# Reading a nanobody's interface with a RidA family protein

The starting design is a 123-residue nanobody (VHH) that rests its CDR2 and CDR3 loops against a bacterial RidA family protein. All structures and binding outcomes here are computed predictions, and none comes from an assay.

Target sequence: MQRVQSGRPLEKQIGFSRVVVAGDLVAVSGCAPTNPDGSSAGGDDPYEQARACLEVIKTALETAGAGLEDVYRTRMYILRAGDSKAVGRAHAEYFAGHPPASTMIVVKELLRPEWLVEIEADARVNLR

Starting nanobody: EVQLVESGGGLVQPGGSLRLSCAASGFTSSVNAMGWFRQAPGQEREFVALIILSIGYTDYSDSARGRFTISRDNAKNTVYLQMNSLKPEDTGVYFCAAGAGILRIRHGERLYWGQGTQVTVSS

Modelled complex:
Amino acid sequence: MQRVQSGRPLEKQIGFSRVVVAGDLVAVSGCAPTNPDGSSAGGDDPYEQARACLEVIKTALETAGAGLEDVYRTRMYILRAGDSKAVGRAHAEYFAGHPPASTMIVVKELLRPEWLVEIEADARVNLR
Amino acid sequence: EVQLVESGGGLVQPGGSLRLSCAASGFTSSVNAMGWFRQAPGQEREFVALIILSIGYTDYSDSARGRFTISRDNAKNTVYLQMNSLKPEDTGVYFCAAGAGILRIRHGERLYWGQGTQVTVSS
């Protein structure tokens, strides 16, 4: 089992990995809307924030040798129900042709006040 | 076209050290990992070590862990395998490999391969 950390301090503090590879399964921890430097991305636009989350997920999958087409499950945590169409549009665009099993729910808070969405993903790679 | 050229193999006494190099060129955007495999006569090619180029994550086979170190030159597409405390059972042809990520390297799937370099550990 491979546990890949991205070097963020919170990973050590809380005890989690960006990606866990377990045989042919790939688990991606919840991705907040962040730029590669760790700053928040997407501004006050839930569509752009969802795209930023999905780019972080895509990069994480690539370290495992997986792609978005291997994702079978997503969970989307949003702050405001009114943002569901915008977040859903970004999700539909990224998973065009390969729609996963999915959940979208409204939560009370995310860990940063500027974050409107966080997304997690599970994948399985066909190795043969 | 992706090209991988190994060097640094040779004959060494038990307990000795060797440093293998793999010079890489022609990578596509889908190549994010490099690794080392080895093959003893009459045996299947086995995983030794990997490195994820974008983040520097490394992993090792049980037989390599603690004795071998995979590393890379950030300025060049060159990956190294520092092999210490070498044993006769480390003898074989060492192959450089490149592919998409951890799963591809660990399972030996859809990889680009070098021609190999011979390592012989003998008294």

Residues are numbered sequentially along each chain, without an antibody numbering scheme. The site on the target combines the end of a helix (Glu62, Thr63, Ala64), nearby strands (Gln2, Arg3, Val4, Val21, Val26) and loop residues (Gly23, Gly65, Val125, Leu127).

In the binder's CDR3, Ile102 and Leu103 form backbone-to-backbone hydrogen bonds with target Thr63 and Ala64, respectively. Ile102 also leans on target Gln2, while Leu103 sits among target Val21, Ala64, Val125 and Leu127. Binder His107 and Glu109 both meet target Leu127, and Tyr57 of CDR2 lies against target Gln2 and Val4.

Each step makes substitutions in the reference, the best binder so far, and is compared with it. The starting design is the first reference.

## Around the end of the target helix

Step 1 makes Ile52Tyr in CDR2, where isoleucine only grazes target Thr63. Predicted binding is much weaker, and the variant cannot be placed reliably on the target. A light contact need not mean spare room, and the aromatic ring may be too large here.

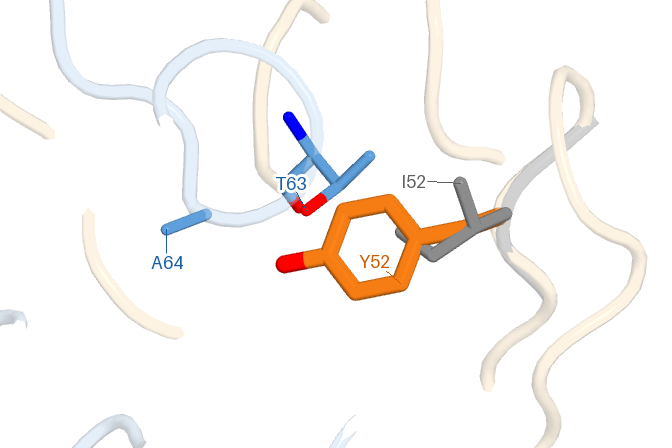
Ile52Tyr overlaid on the reference pose near target Thr63 and Ala64, with the old side chain gray, the new one orange and target residues blue. Here and below, any dashes link polar atoms that lie close in one sampled model; only those that persist from model to model count as bonds in the text.

Step 2 tries Ile52Asn + Ser54Thr, changing the same neighbor of target Thr63 along with a CDR2 serine that has no lasting target contact. Again predicted binding falls sharply, with no dependable pose. Both replacements for Ile52 add polarity and alter its shape, so a compact aliphatic group may suit it best, although Ser54Thr could share the blame.

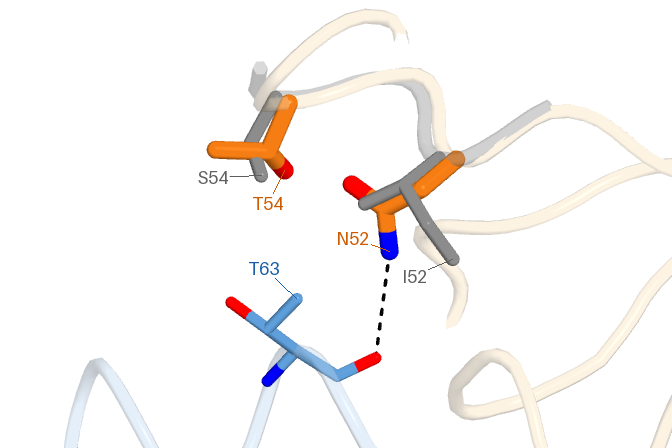
Ile52Asn + Ser54Thr, shown with target Thr63.

In step 3, Asn32Ile + Gly101Arg alters CDR1 and CDR3 together. Asn32 brushes target Glu62 and Thr63, and Gly101 lies lightly along the target from Glu62 to Gly65. The pair gives far weaker predicted binding and no clear placement. Arginine may crowd the helix where glycine allows a close approach, and isoleucine removes an amide capable of hydrogen bonding. The two effects cannot be separated.

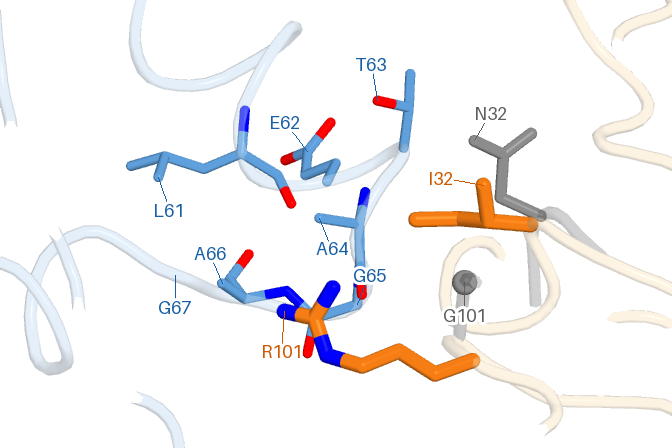
Asn32Ile + Gly101Arg overlaid on the reference pose, beside target residues Leu61 to Gly67.

Step 4 makes Ala100His + Glu109Arg in CDR3. Alanine makes only glancing contact with target Glu62 and Gly65, while glutamate rests on target Leu127. Predicted binding is stronger, and this variant becomes the reference. His100 now lies against target Glu62 and Gly65, and Arg109 hydrogen-bonds to the backbone of target Leu127. Histidine plausibly covers more of the helix end, and arginine offers hydrogen-bond donors that glutamate lacks. Either or both could account for the gain.

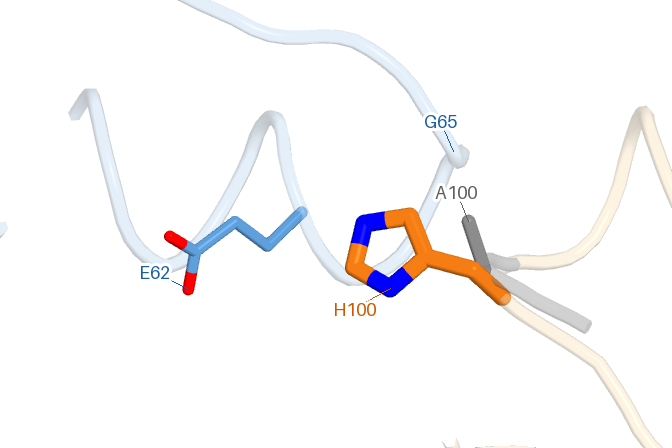
Ala100His beside target Glu62 and Gly65.

## CDR2 and the target's N-terminal strand

Step 5 introduces Ile55Phe + Tyr57Val. Ile55 skims target Val4 and Thr63, and Tyr57 covers target Gln2 and Val4. The result is much weaker predicted binding, without a trustworthy pose. Valine probably cannot span the surface that the tyrosine ring covers, and a ring at position 55 does not make up for it.

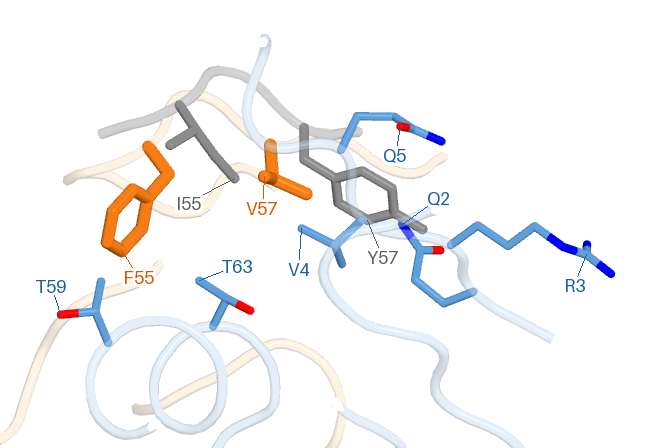
Ile55Phe + Tyr57Val with target Gln2 to Gln5, Thr59 and Thr63.

Step 6 makes Tyr57Asn alone, replacing the ring over target Gln2 and Val4. Predicted binding is far weaker, and no reliable complex emerges. This time the loss belongs to one position. Asparagine keeps some hydrogen-bonding ability, which suggests that the strand needs tyrosine's reach and broad face more than polarity alone.

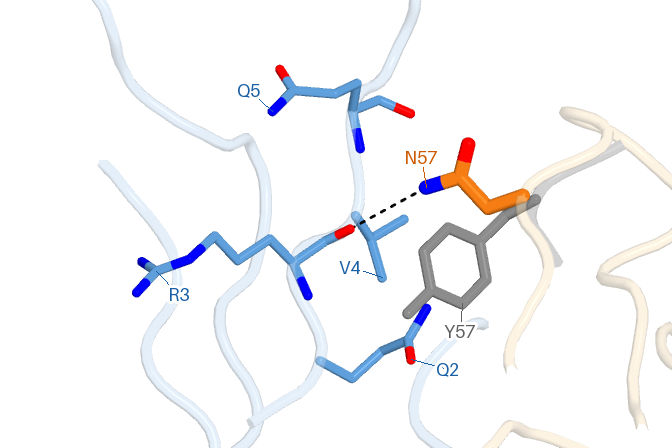
Tyr57Asn beside target Gln2, Arg3, Val4 and Gln5.

## CDR3 and its neighboring contacts

Step 7 combines Leu103Tyr + Arg109His. In the reference, Leu103 nestles against target Val21, Val125 and Leu127 while its backbone bonds to target Ala64, and Arg109 bonds to the backbone of target Leu127. Predicted binding weakens greatly, leaving the pose uncertain. Tyrosine brings bulk and a hydroxyl to an aliphatic patch, and histidine may be too short to keep arginine's hydrogen bond.

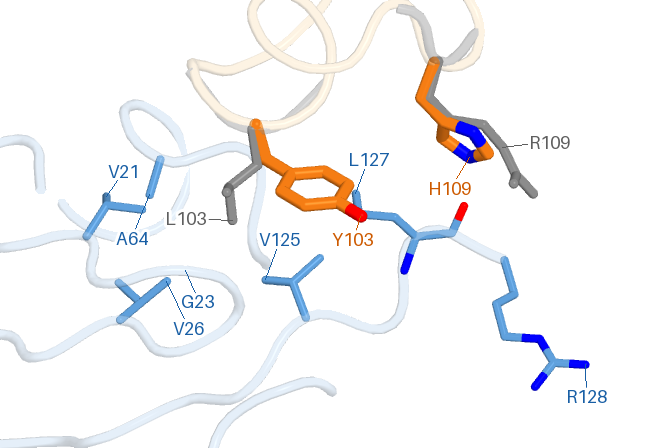
Leu103Tyr + Arg109His overlaid on the reference pose, among target residues including Val21, Ala64, Val125 and Leu127.

Step 8 is Gly101Ile + Arg106Ser. The glycine runs close by the target's helix end, and Arg106 rests on target Gln2 in this reference. Much weaker predicted binding follows, with no settled placement. A branched side chain at 101 could obstruct the helix or distort the loop just before its backbone hydrogen bonds, though shortening Arg106 may also cost a contact.

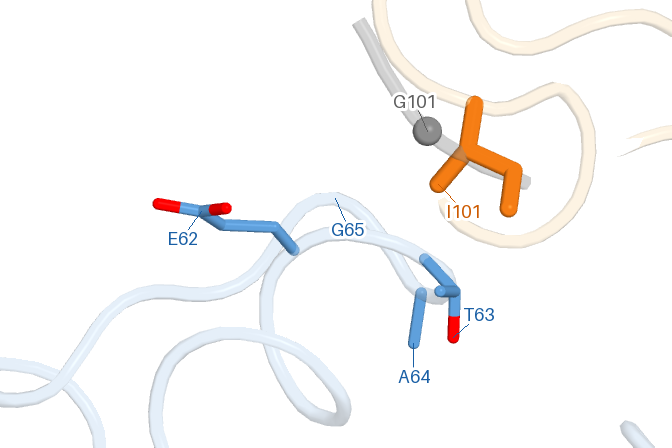
Gly101Ile beside target Glu62, Thr63, Ala64 and Gly65.

Step 9, Tyr57Ala + Arg109Lys, changes the ring on target Gln2 and Val4 and the side chain bonded to the backbone of target Leu127. Predicted binding drops steeply, and the variant has no convincing pose. Lysine preserves the positive charge, whereas alanine removes the whole ring. Given step 6, Tyr57Ala is the likelier cause.

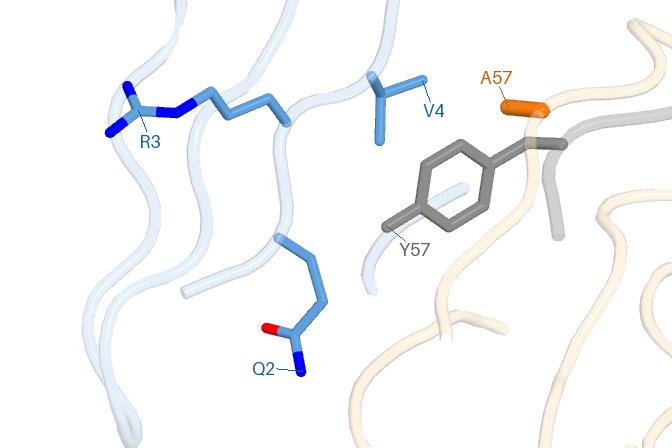
Tyr57Ala with target Gln2, Arg3 and Val4.

Step 10 makes Ile102Met + Leu103Tyr, at the two residues whose backbones bond to the target helix. Their side chains meet target Gln2 and Thr63, and target Val21, Val125 and Leu127, respectively. Binding is predicted to be far weaker, and the new contacts cannot be assigned. Tyrosine at 103 is common to this loss and that of step 7, making it a suspect, but flexible methionine may also brace the loop less well than isoleucine.

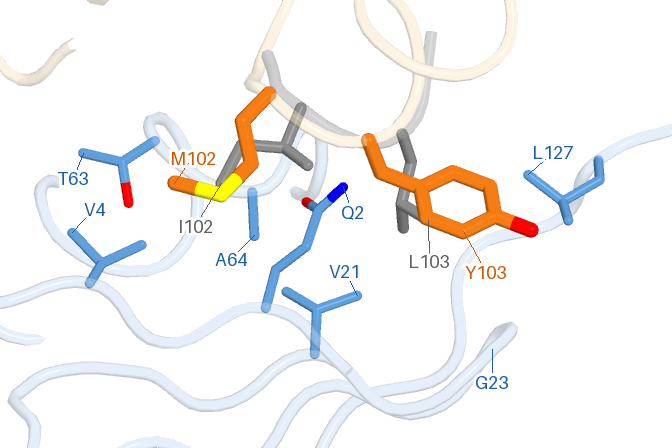
Ile102Met + Leu103Tyr with target residues including Gln2, Val21, Thr63, Ala64 and Leu127.

Step 11 makes His100Glu + Arg109Leu. Histidine lies against target Glu62 and Gly65, and arginine hydrogen-bonds to the backbone of target Leu127. Predicted binding strengthens, and both substitutions pass into the new reference. Glu100 only brushes target Gly65, Leu109 settles against target Leu127, and binder Ile102 gains contact with target Ala64.

The histidine's contacts and the arginine's hydrogen bond are therefore dispensable. A nonpolar leucine pairing, perhaps with better seating of Ile102, may outweigh them. The contacts do not explain what Glu100 contributes, if anything.

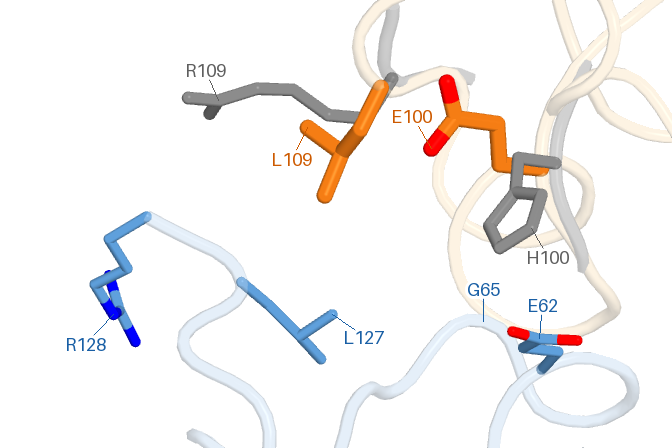
His100Glu + Arg109Leu with target Glu62, Gly65, Leu127 and Arg128.

## Between the target's strand and helix

Step 12 pairs Tyr57Ala + Ile102Phe. Both original residues touch target Gln2, with Tyr57 also reaching target Val4 and Ile102 reaching target Thr63 and Ala64. Predicted binding is much weaker than for the reference, and no pose can be trusted. Losing the tyrosine could be enough to explain this, so the step says little about phenylalanine itself.

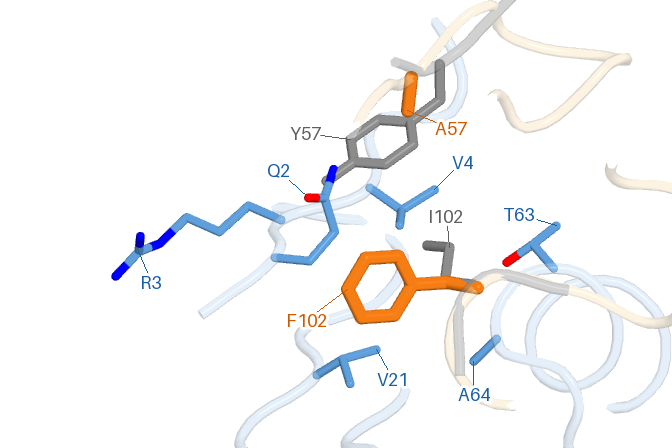
Tyr57Ala + Ile102Phe with target Gln2 to Val4, Val21, Thr63 and Ala64.

Step 13 makes Ile102Phe + Arg104Tyr. Ile102 bridges target Gln2 and the helix end, and Arg104 hydrogen-bonds to the backbone of target Gly65. Here too predicted binding is far weaker, although the modelled complex can still be read. Phe102 keeps isoleucine's contacts and adds target Val4 and Val21. Tyr104 lies against target Gly65 and Leu127, and binder Leu103 gains packing against target Ala64.

However, the hydrogen bond to target Gly65 disappears, and target Gln2 loses both its contact with binder Tyr57 and a hydrogen bond from binder Asp59. The added rings may win local contacts by displacing more useful ones. Touching more target residues does not by itself make a better interface.

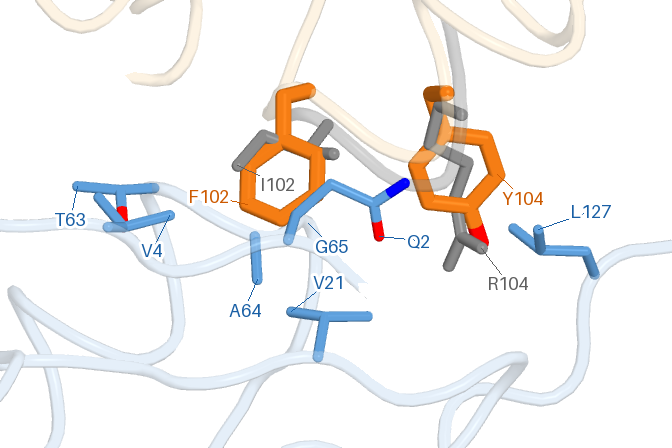
Ile102Phe + Arg104Tyr with target Gln2, Val4, Val21, Thr63 to Gly65 and Leu127.

In step 14, Tyr57Glu + Gly101Arg replaces the ring on target Gln2 and Val4 and the glycine that skirts the helix end. Predicted binding declines heavily, with no credible placement. Both positions have figured in earlier losses, and the likely problems are the same: lost coverage of the strand and crowding at the helix.

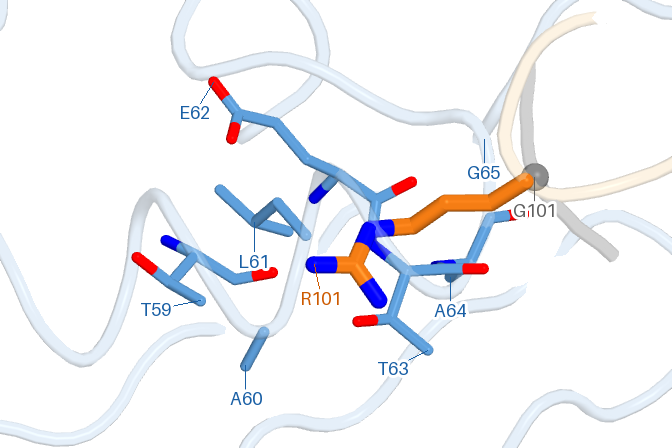
Gly101Arg overlaid on the reference pose, beside target residues Thr59 to Gly65.

## The turn after the helix and the hydrophobic patch

Step 15 makes Gly101Arg + Leu103Arg, at the glycine alongside target Glu62 to Gly65 and the leucine on target Val21, Val125 and Leu127. This gives much weaker predicted binding and an unresolved pose. Besides possible crowding at 101, burying a charge among nonpolar side chains would probably be costly, since arginine must shed water to sit there.

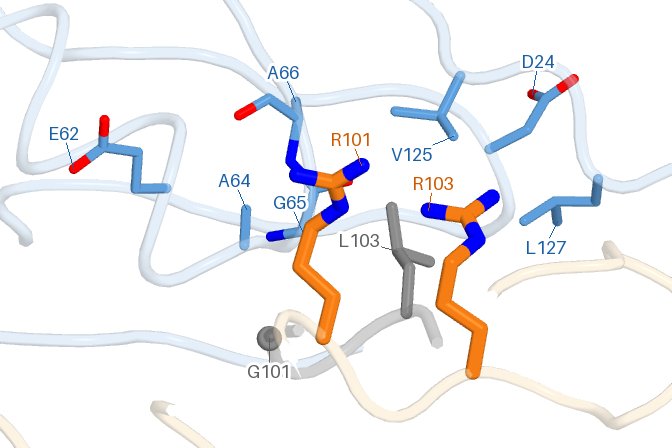
Gly101Arg + Leu103Arg overlaid on the reference pose, with target residues including Asp24, Glu62, Ala64, Val125 and Leu127.

Step 16 is the single substitution Arg104Lys, at the residue that hydrogen-bonds to the backbone of target Gly65. Predicted binding is stronger, so Lys104 joins the reference. Lysine keeps both the bond to that backbone and the positive charge. Its slimmer tip may fit the turn more easily, but the unchanged contacts do not explain the gain.

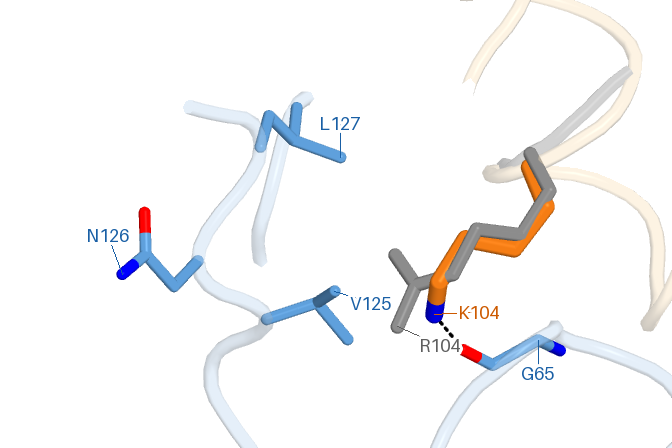
Arg104Lys with target Gly65, Val125, Asn126 and Leu127.

Step 17 tries Gly101Asn + Leu103Phe, again at the glycine by the helix end and the leucine on the hydrophobic patch. Predicted binding is weaker by a wide margin, and the binder's position is uncertain. Even asparagine may be too much at 101, or a flat ring may fit the patch poorly despite being nonpolar.

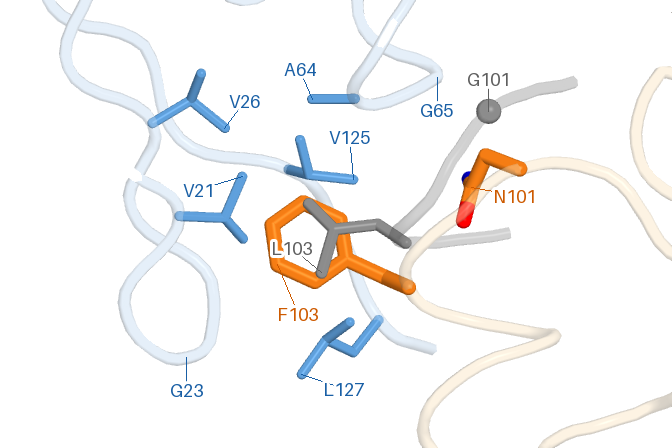
Gly101Asn + Leu103Phe with target residues including Val21, Ala64, Gly65, Val125 and Leu127.

Step 18 makes Leu103Trp alone, at the side chain touching target Val21, Val125 and Leu127. Predicted binding is far weaker, with no well-defined complex. Hydrophobicity alone is evidently insufficient. The large indole probably does not fit, and could pull the binder's backbone away from its hydrogen bond with target Ala64.

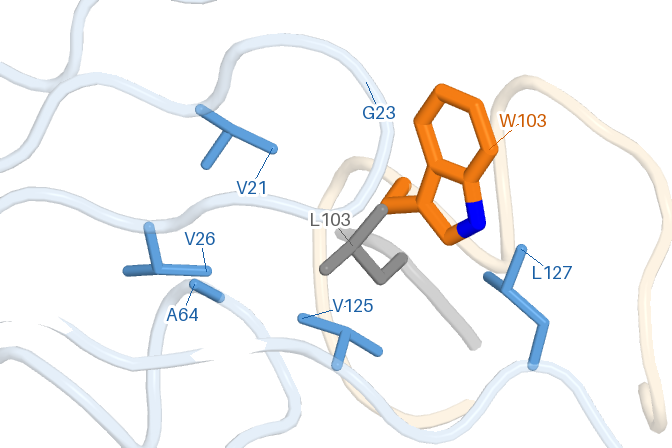
Leu103Trp among target Val21, Gly23, Val26, Ala64, Val125 and Leu127.

## The whole interface

The best design in the series is the reference from step 16. It differs from the start by Ala100Glu + Arg104Lys + Glu109Leu, its predicted binding is much stronger, and its interface is modelled with confidence.

Final nanobody: EVQLVESGGGLVQPGGSLRLSCAASGFTSSVNAMGWFRQAPGQEREFVALIILSIGYTDYSDSARGRFTISRDNAKNTVYLQMNSLKPEDTGVYFCAAGEGILKIRHGLRLYWGQGTQVTVSS

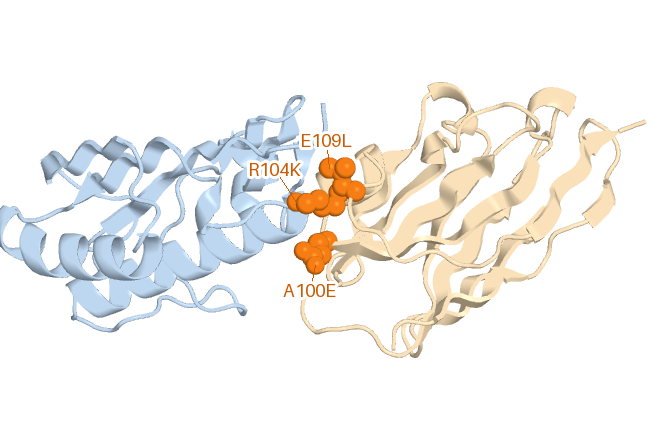
The whole final complex, with the target pale blue, the binder pale orange and side chains that differ from the start as orange spheres.

The predictions favor a binder whose CDR3 backbone hugs the end of the target helix, with Ile102 and Leu103 hydrogen-bonded to target Thr63 and Ala64. Branched aliphatic side chains suit both positions, with leucine fitting the patch of target Val21, Val125 and Leu127. Glycine appears best at binder position 101, although it is never changed alone.

In CDR2, the favored arrangement keeps Tyr57 over target Gln2 and Val4, Ile52 against target Thr63, and Asp59 hydrogen-bonded to target Gln2. Around this core, binder Asn32 and Lys104 bond to the target backbone at Glu62 and Gly65, with lysine preferred to arginine. Binder His107 and Leu109 flank target Leu127. Positions 100 and 109 accept quite different chemistries, and glutamate with leucine is the best pairing tried.

The predictions argue against aromatic or charged residues at 103, a side chain at 101, smaller replacements for Tyr57, bulky or polar replacements for Ile52, and added bulk that gains contacts at the expense of those with target Gln2 and Gly65.